# Computed Edits to a Nanobody Binding a Carboxypeptidase Regulatory-Like Domain

An exposed methionine is the most distinctive feature of this site. It sits on a loop that ends in a phenylalanine, beside strands lined with small, mostly uncharged side chains. The target is a carboxypeptidase regulatory-like domain-containing protein from a Xanthomonadales bacterium, and the binder is a nanobody. Every structure and every ranking below comes from computation, not from an experiment, so each statement about binding is a prediction.

Target sequence: MSDPVTGAIRGSVTDTQGEDLPGVTVTLKGLSNSQPTKVVVSDAEGQFRFLGLPPGQYEVIAQMAGFSPFDDRDVYVRIDQTTQVRVVLSPNHME

Starting binder sequence: QVQLQESGGGLVQAGSSLRLACAATGSISNILTMGWYRQAPGKQRGMVAIITSDGGTYYADSVKGRFTISRDNAKNTVYLQMNSLKPEDTATYYCHAPKIVTDGGDIHIAEYWGQGTQVTVSS

The predicted pose of the binder on its target:
Amino acid sequence: MSDPVTGAIRGSVTDTQGEDLPGVTVTLKGLSNSQPTKVVVSDAEGQFRFLGLPPGQYEVIAQMAGFSPFDDRDVYVRIDQTTQVRVVLSPNHME
Amino acid sequence: QVQLQESGGGLVQAGSSLRLACAATGSISNILTMGWYRQAPGKQRGMVAIITSDGGTYYADSVKGRFTISRDNAKNTVYLQMNSLKPEDTATYYCHAPKIVTDGGDIHIAEYWGQGTQVTVSS
């Protein structure tokens, strides 16, 4: 049977040195309004994914304590495609 | 609206154990993770351990095998069991909880921190 017409987002989270960042909160918002917000946490390799997404424009927000938030409002999902998002978090302040 | 209260810190000898606790009170629905961060003087605050709402755990490499995070969901309390403590573990330990907050139809992630508890490990 044919599957619903959906796509996906996959991504990775690292610091500015390229080290994988586990435990990062990643929020996905549909910019078409009425889309439920989804929230996941990056895994031990700094990876995250959102599956079964209707096509459209999305906002991806990544947050971790001690880092400036990442916010990309230009993430597009297409049918039968996996959109890749690379997140690099910068420290928000040095002591 | 969330209060995080740490306890269990202290001064111990190297090789000793401590157990930290962090109780969350107030508007505690929609907390995404709870975890522990630590900061030594002159250093950045760094992740130590995180536990997700579904029970997944993540640890900094420097503490793997020595520290264990756990959660009592009924009490909204997380624990950090710290074994085989080293002088390098000396730091202020902070409890952290990000929460989904709805404000006027907008959804945000709010970050909550405890006041910190001191752990000092002497050689």

Numbering runs sequentially along each chain shown and does not follow an antibody scheme. The distinctive methionine is target Met64, followed by Ala65, Gly66 and Phe67. In the starting model, binder Met47 rests against it, while Tyr37, His96 and Trp113 meet Ala65. The second binding loop (CDR2) reaches target Gly23, Pro22, Asp43 and Ala44. The first and third loops (CDR1 and CDR3) cover Thr25, Thr37, Val39 and Val41. Each candidate below is compared with the best design so far.

## 1. I109V

The first candidate carries the edit I109V, in CDR3. It is level with the starting design by the score, which remains the best design so far. Ile109 lies against target Thr25 and Gln63; Val109 keeps Thr25 but loses Gln63, and binder His96 also leaves Ala65. Valine is only slightly smaller and just as greasy, which probably explains why so little changes.

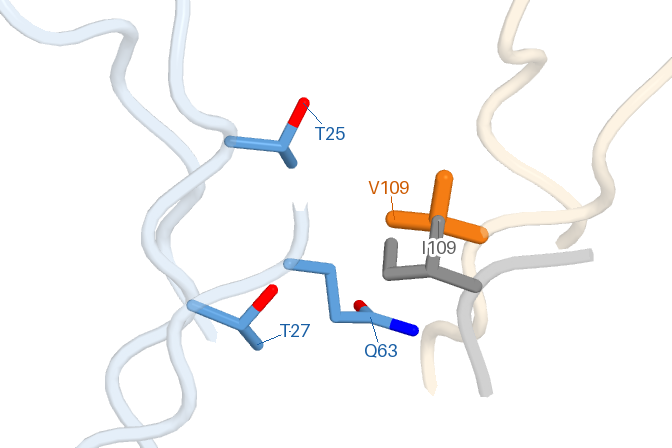
Close-up of I109V near target Thr25, Thr27 and Gln63, with the old side chain in gray, the new one in orange and the target's residues in blue. Only one of the repeated predictions is pictured each time, with dashes for its possible hydrogen bonds; the description keeps to bonds found in a majority of the models.

## 2. L32V

This candidate makes the edit L32V, in CDR1. Predicted affinity is essentially unchanged, and the starting design stays in place. Leu32 sits on target Val39, whereas Val32 makes only light contact with Thr25, Thr27, Val39 and Gln63. The whole binder also adopts a different pose, so the altered contacts cannot be put down to the side chain alone, and they do not explain the even result.

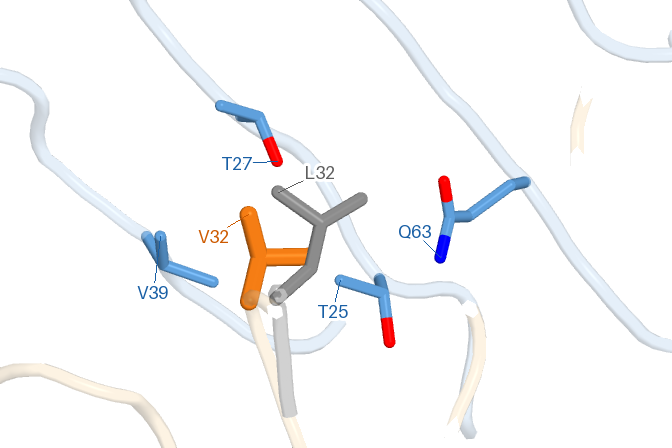
Close-up of L32V near target Thr25, Thr27, Val39 and Gln63, with the old binder laid onto the new pose.

## 3. I50A

Here the edit is I50A, in CDR2. The candidate underperforms in silico and is set aside. Ile50 covers target Gly23 in the starting model; with Ala50 the modelling yields no placement reliable enough to read contacts from. Alanine has much less greasy surface to offer, so lost burial is a reasonable inference for the lower ranking.

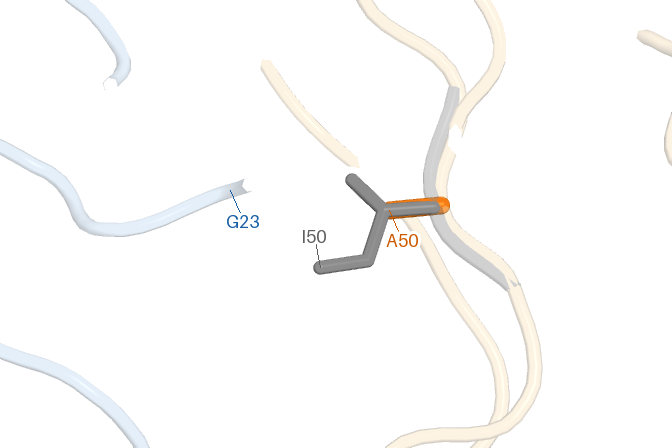
Close-up of I50A near target Gly23, with the variant laid onto the earlier design's pose.

## 4. I100S/I107L

Two CDR3 edits arrive together, I100S/I107L. The pair is superior by the score, and both edits are carried forward in the new best design so far. Ile100 gives up its contact with target Val39, and Ser100 finds no lasting partner. Leu107 keeps Thr37, which Ile107 already touches, and adds Val39. The pose shifts as well: Leu32 leaves Val39, and Tyr58 leaves Asp43 and Ala44. Leu107 may make up for some of the greasy contact lost at position 100, but the pair does not show which edit helps.

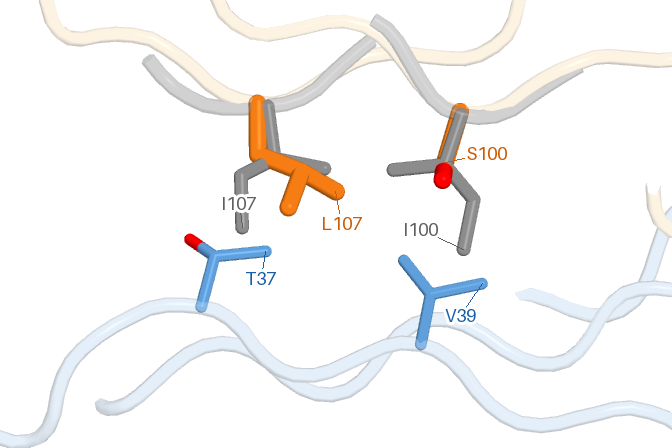
Close-up of I100S/I107L near target Thr37 and Val39, with the old binder laid onto the new pose.

## 5. L32E/P98S

The next candidate combines L32E in CDR1 with P98S in CDR3. Computed binding goes down sharply, and neither edit is kept. In the best design so far, Leu32 now lies against target Thr25 and Val41, and Pro98 only grazes Thr25. The variant has no dependable pose. A charged glutamate is a poor match for the greasy side of Val41, which may contribute, but the effect of the proline edit cannot be separated out.

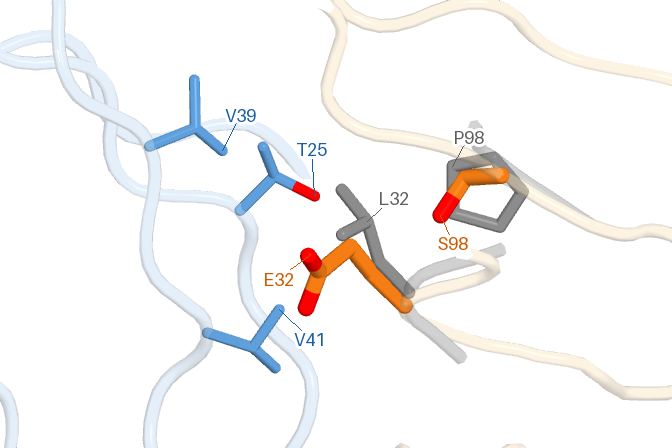
Close-up of L32E/P98S near target Thr25, Val39 and Val41, with the variant laid onto the earlier design's pose.

## 6. Y58V

This candidate tests Y58V, in CDR2. It is far inferior by the score, and Tyr58 stays. Tyr58 hydrogen-bonds to target Asp15 and lies across Glu19, Leu21 and Pro22. With Val58, the model does not settle on a trustworthy interface. Valine has neither a hydroxyl for the acidic partner nor an aromatic ring to cover its neighbors, so losing both is the likely cost.

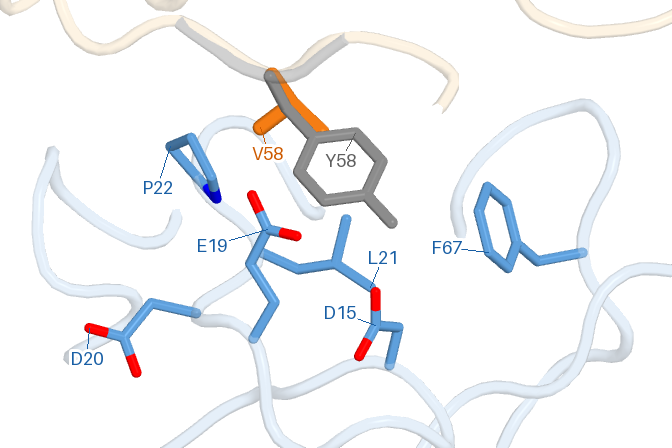
Close-up of Y58V near target Asp15, Glu19, Asp20, Leu21, Pro22 and Phe67, with the variant laid onto the earlier design's pose.

## 7. G56N

The edit is G56N, also in CDR2. Predicted affinity decreases by a wide margin, so the best design so far keeps its glycine. Gly56 has no side chain and comes only lightly against target Pro22 and Ala44. No reliable pose emerges for Asn56, so its contacts cannot be described. The added bulk may be hard to fit so close to the target, though the model cannot confirm this.

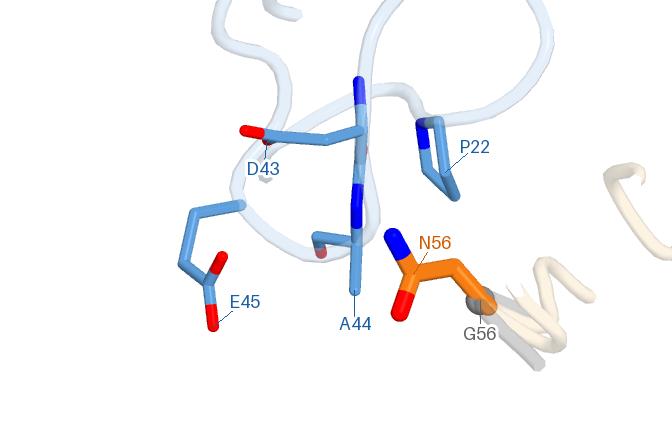
Close-up of G56N near target Pro22, Asp43, Ala44 and Glu45, with the variant laid onto the earlier design's pose.

## 8. L107E

This candidate makes the edit L107E, in CDR3. It outperforms the previous best by a large margin in silico, and Glu107 is carried forward alongside Ser100. Leu107 touches target Thr37 and Val39 through packing alone. Glu107 pairs backbone to backbone with Thr37, while its side chain hydrogen-bonds to the backbone of Val39 and lies along Lys38. Neighboring Asp106 gains contact with Thr37, including a side-chain hydrogen bond to its backbone. The likely reason is that a polar, negatively charged side chain suits a strand edge beside a lysine.

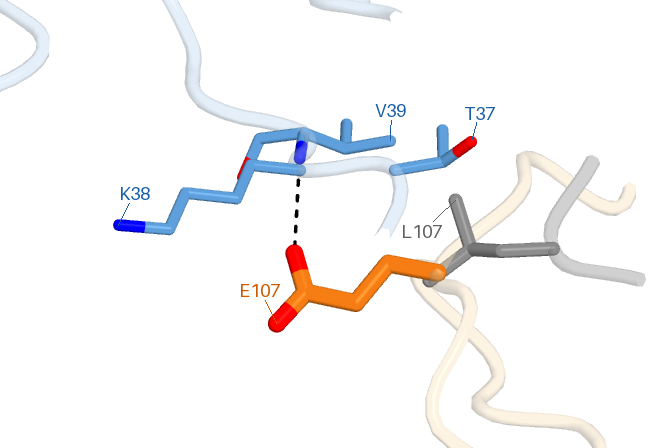
Close-up of L107E near target Thr37, Lys38 and Val39.

## 9. T52K

The edit is T52K, in CDR2. Computed binding falls steeply, and Thr52 is retained. Thr52 rests on target Pro22. Lys52 leaves it for Gly23, Val41, Ser42 and Asp43, with a side-chain hydrogen bond to the backbone of Ser42, and Tyr58 gains contact with Phe67. On paper this is a richer set of contacts, so the contacts do not explain the drop.

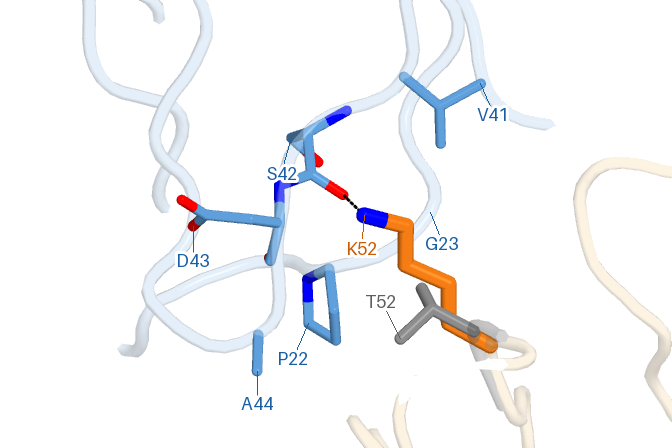
Close-up of T52K near target Pro22, Gly23, Val41, Ser42, Asp43 and Ala44.

## 10. S100I

With Glu107 in place, this candidate edits S100I, in CDR3. It is superior by the score and becomes the best design so far, so position 100 is isoleucine again. Ser100 only skims target Val39, while Ile100 lies firmly against it. Matching a greasy side chain to a greasy valine is the simplest explanation for the predicted gain.

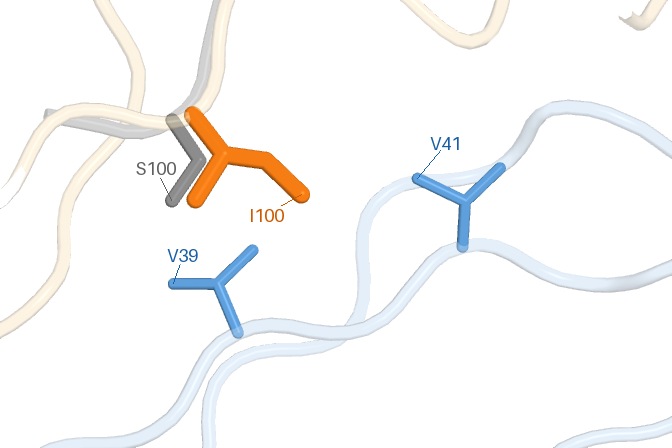
Close-up of S100I near target Val39 and Val41.

## 11. Y58W

Position 58 in CDR2 changes again, this time by Y58W. The candidate is inferior by the score, and Tyr58 remains. Trp58 keeps the hydrogen bond to target Asp15 and the contact with Leu21, and it gains Phe67. It no longer covers Glu19 or Pro22, and Met47 picks up Met64. An aromatic ring and a polar group are both still present, so the larger tryptophan probably fits this patch less well than tyrosine.

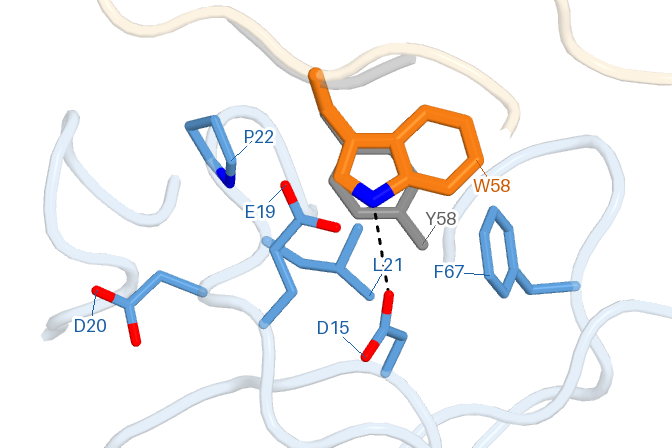
Close-up of Y58W near target Asp15, Glu19, Asp20, Leu21, Pro22 and Phe67.

## 12. L32V

L32V returns in CDR1, now on the improved background. The ranking barely moves, and Leu32 is kept. Both Leu32 and Val32 lie against target Val41. The two side chains are similarly greasy and close in size, which fits the even result.

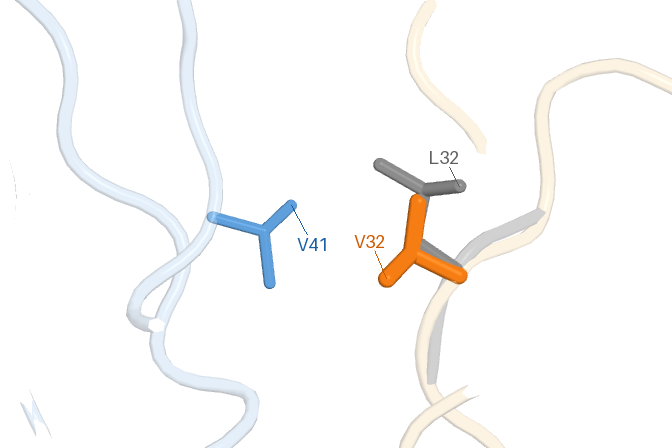
Close-up of L32V near target Val41.

## 13. G105Y

This candidate carries G105Y, in CDR3. It neither outperforms nor underperforms the best design so far in silico, so Gly105 stays. Glycine sits lightly beside target Pro36 and Thr37, and Tyr105 settles on Pro36. The new aromatic contact brings no predicted benefit, and the contacts do not show what offsets it.

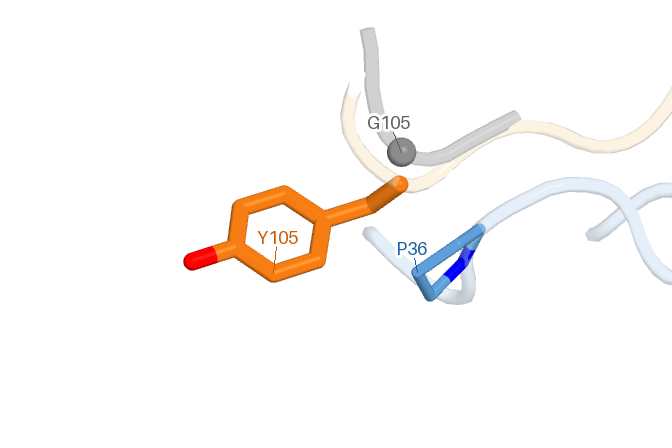
Close-up of G105Y near target Pro36.

## 14. T57V

The edit is T57V, in CDR2. Predicted affinity holds steady, and Thr57 is retained. Threonine and valine are nearly the same size, and each only brushes target Pro22. A side chain this marginal to the interface probably has little influence.

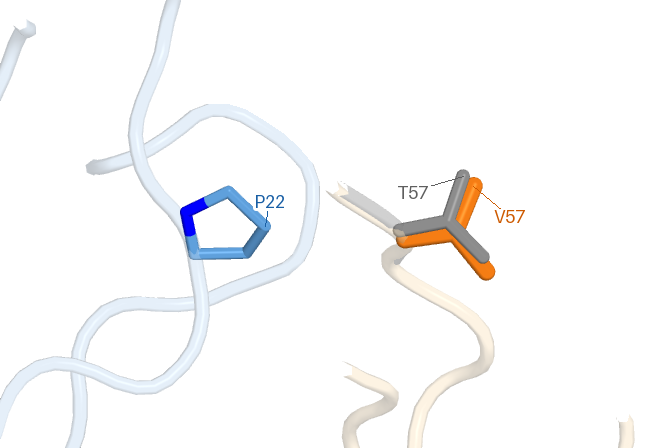
Close-up of T57V near target Pro22.

## 15. E107L

This candidate reverses an earlier change with E107L, in CDR3. It is far inferior by the score, and Glu107 stays. Leu107 still touches target Thr37, Lys38 and Val39, but both hydrogen bonds made by Glu107 disappear. Asp106 also loses Thr37, and Pro98 loses Thr25. Since the packing at position 107 survives, the missing polar contacts are the likelier cause.

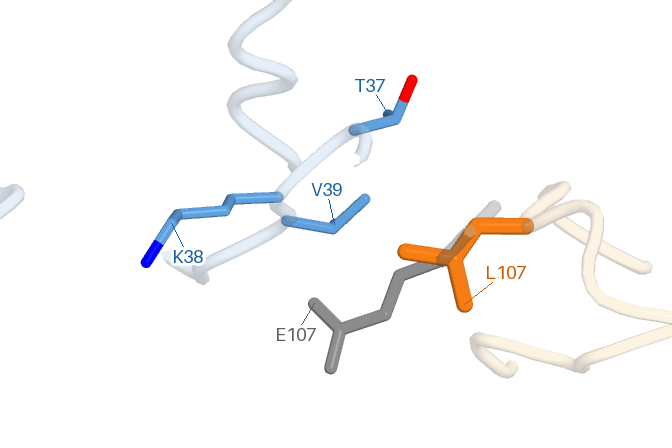
Close-up of E107L near target Thr37, Lys38 and Val39.

## 16. T33K/I109L

Two edits come together, T33K in CDR1 and I109L in CDR3. The pair strongly underperforms in silico, and neither is adopted. In the best design so far, the side chain of Thr33 hydrogen-bonds to the backbone of target Gly23, and Ile109 covers Thr25 and Val39. No reliable pose is found for the variant. The long, charged lysine may not fit where threonine does, but the share due to Leu109 remains unknown.

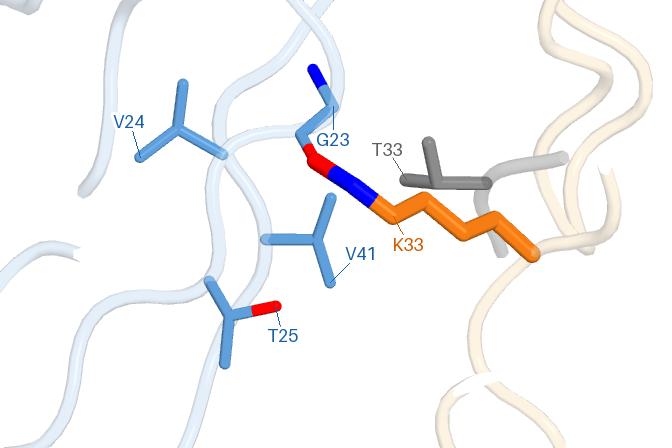
Close-up of T33K/I109L near target Gly23, Val24, Thr25 and Val41.

## The overall best design

The overall best is the design reached with S100I. Because position 100 has returned to isoleucine, it differs from the starting binder by a single net edit, I107E, and it is far superior to that start by the score.

Final binder sequence: QVQLQESGGGLVQAGSSLRLACAATGSISNILTMGWYRQAPGKQRGMVAIITSDGGTYYADSVKGRFTISRDNAKNTVYLQMNSLKPEDTATYYCHAPKIVTDGGDEHIAEYWGQGTQVTVSS

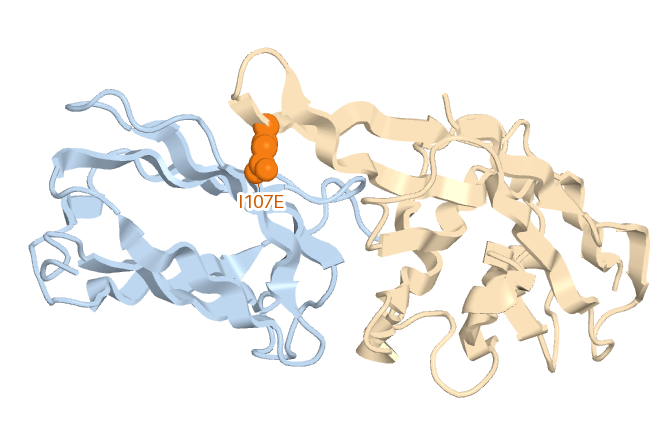
The whole final complex, with the target in pale blue, the binder in pale orange and the side chain that differs from the start as orange spheres.

## What this target wants from a binder

The clearest lesson lies along target Thr37, Lys38 and Val39. The predictions favor glutamate at binder position 107, where it can combine hydrogen bonds with packing; leucine there is much weaker in the same setting. Next to it, position 100 favors a greasy isoleucine against Val39 over serine.

Around target Asp15, Glu19, Leu21 and Pro22, the predictions favor tyrosine at position 58. Valine is far worse and tryptophan is worse, so both the aromatic ring and its size seem to matter. Position 50 favors isoleucine over alanine.

At position 32, leucine and valine are interchangeable by the score. Glutamate there appears only in a failed pair, so the case against a charge is suggestive. Position 109 tolerates valine, while leucine is untested on its own. Lysine at position 33 is likewise clouded by its partner edit.

The predictions advise against asparagine at position 56 and lysine at position 52, even though Lys52 gains contacts. Changes at positions 57 and 105 make little difference. More contact, then, is not a dependable guide: the predictions favor greasy side chains on the target's valines, a well-fitted tyrosine near Asp15, and polar pairing along the strand at Thr37 to Val39.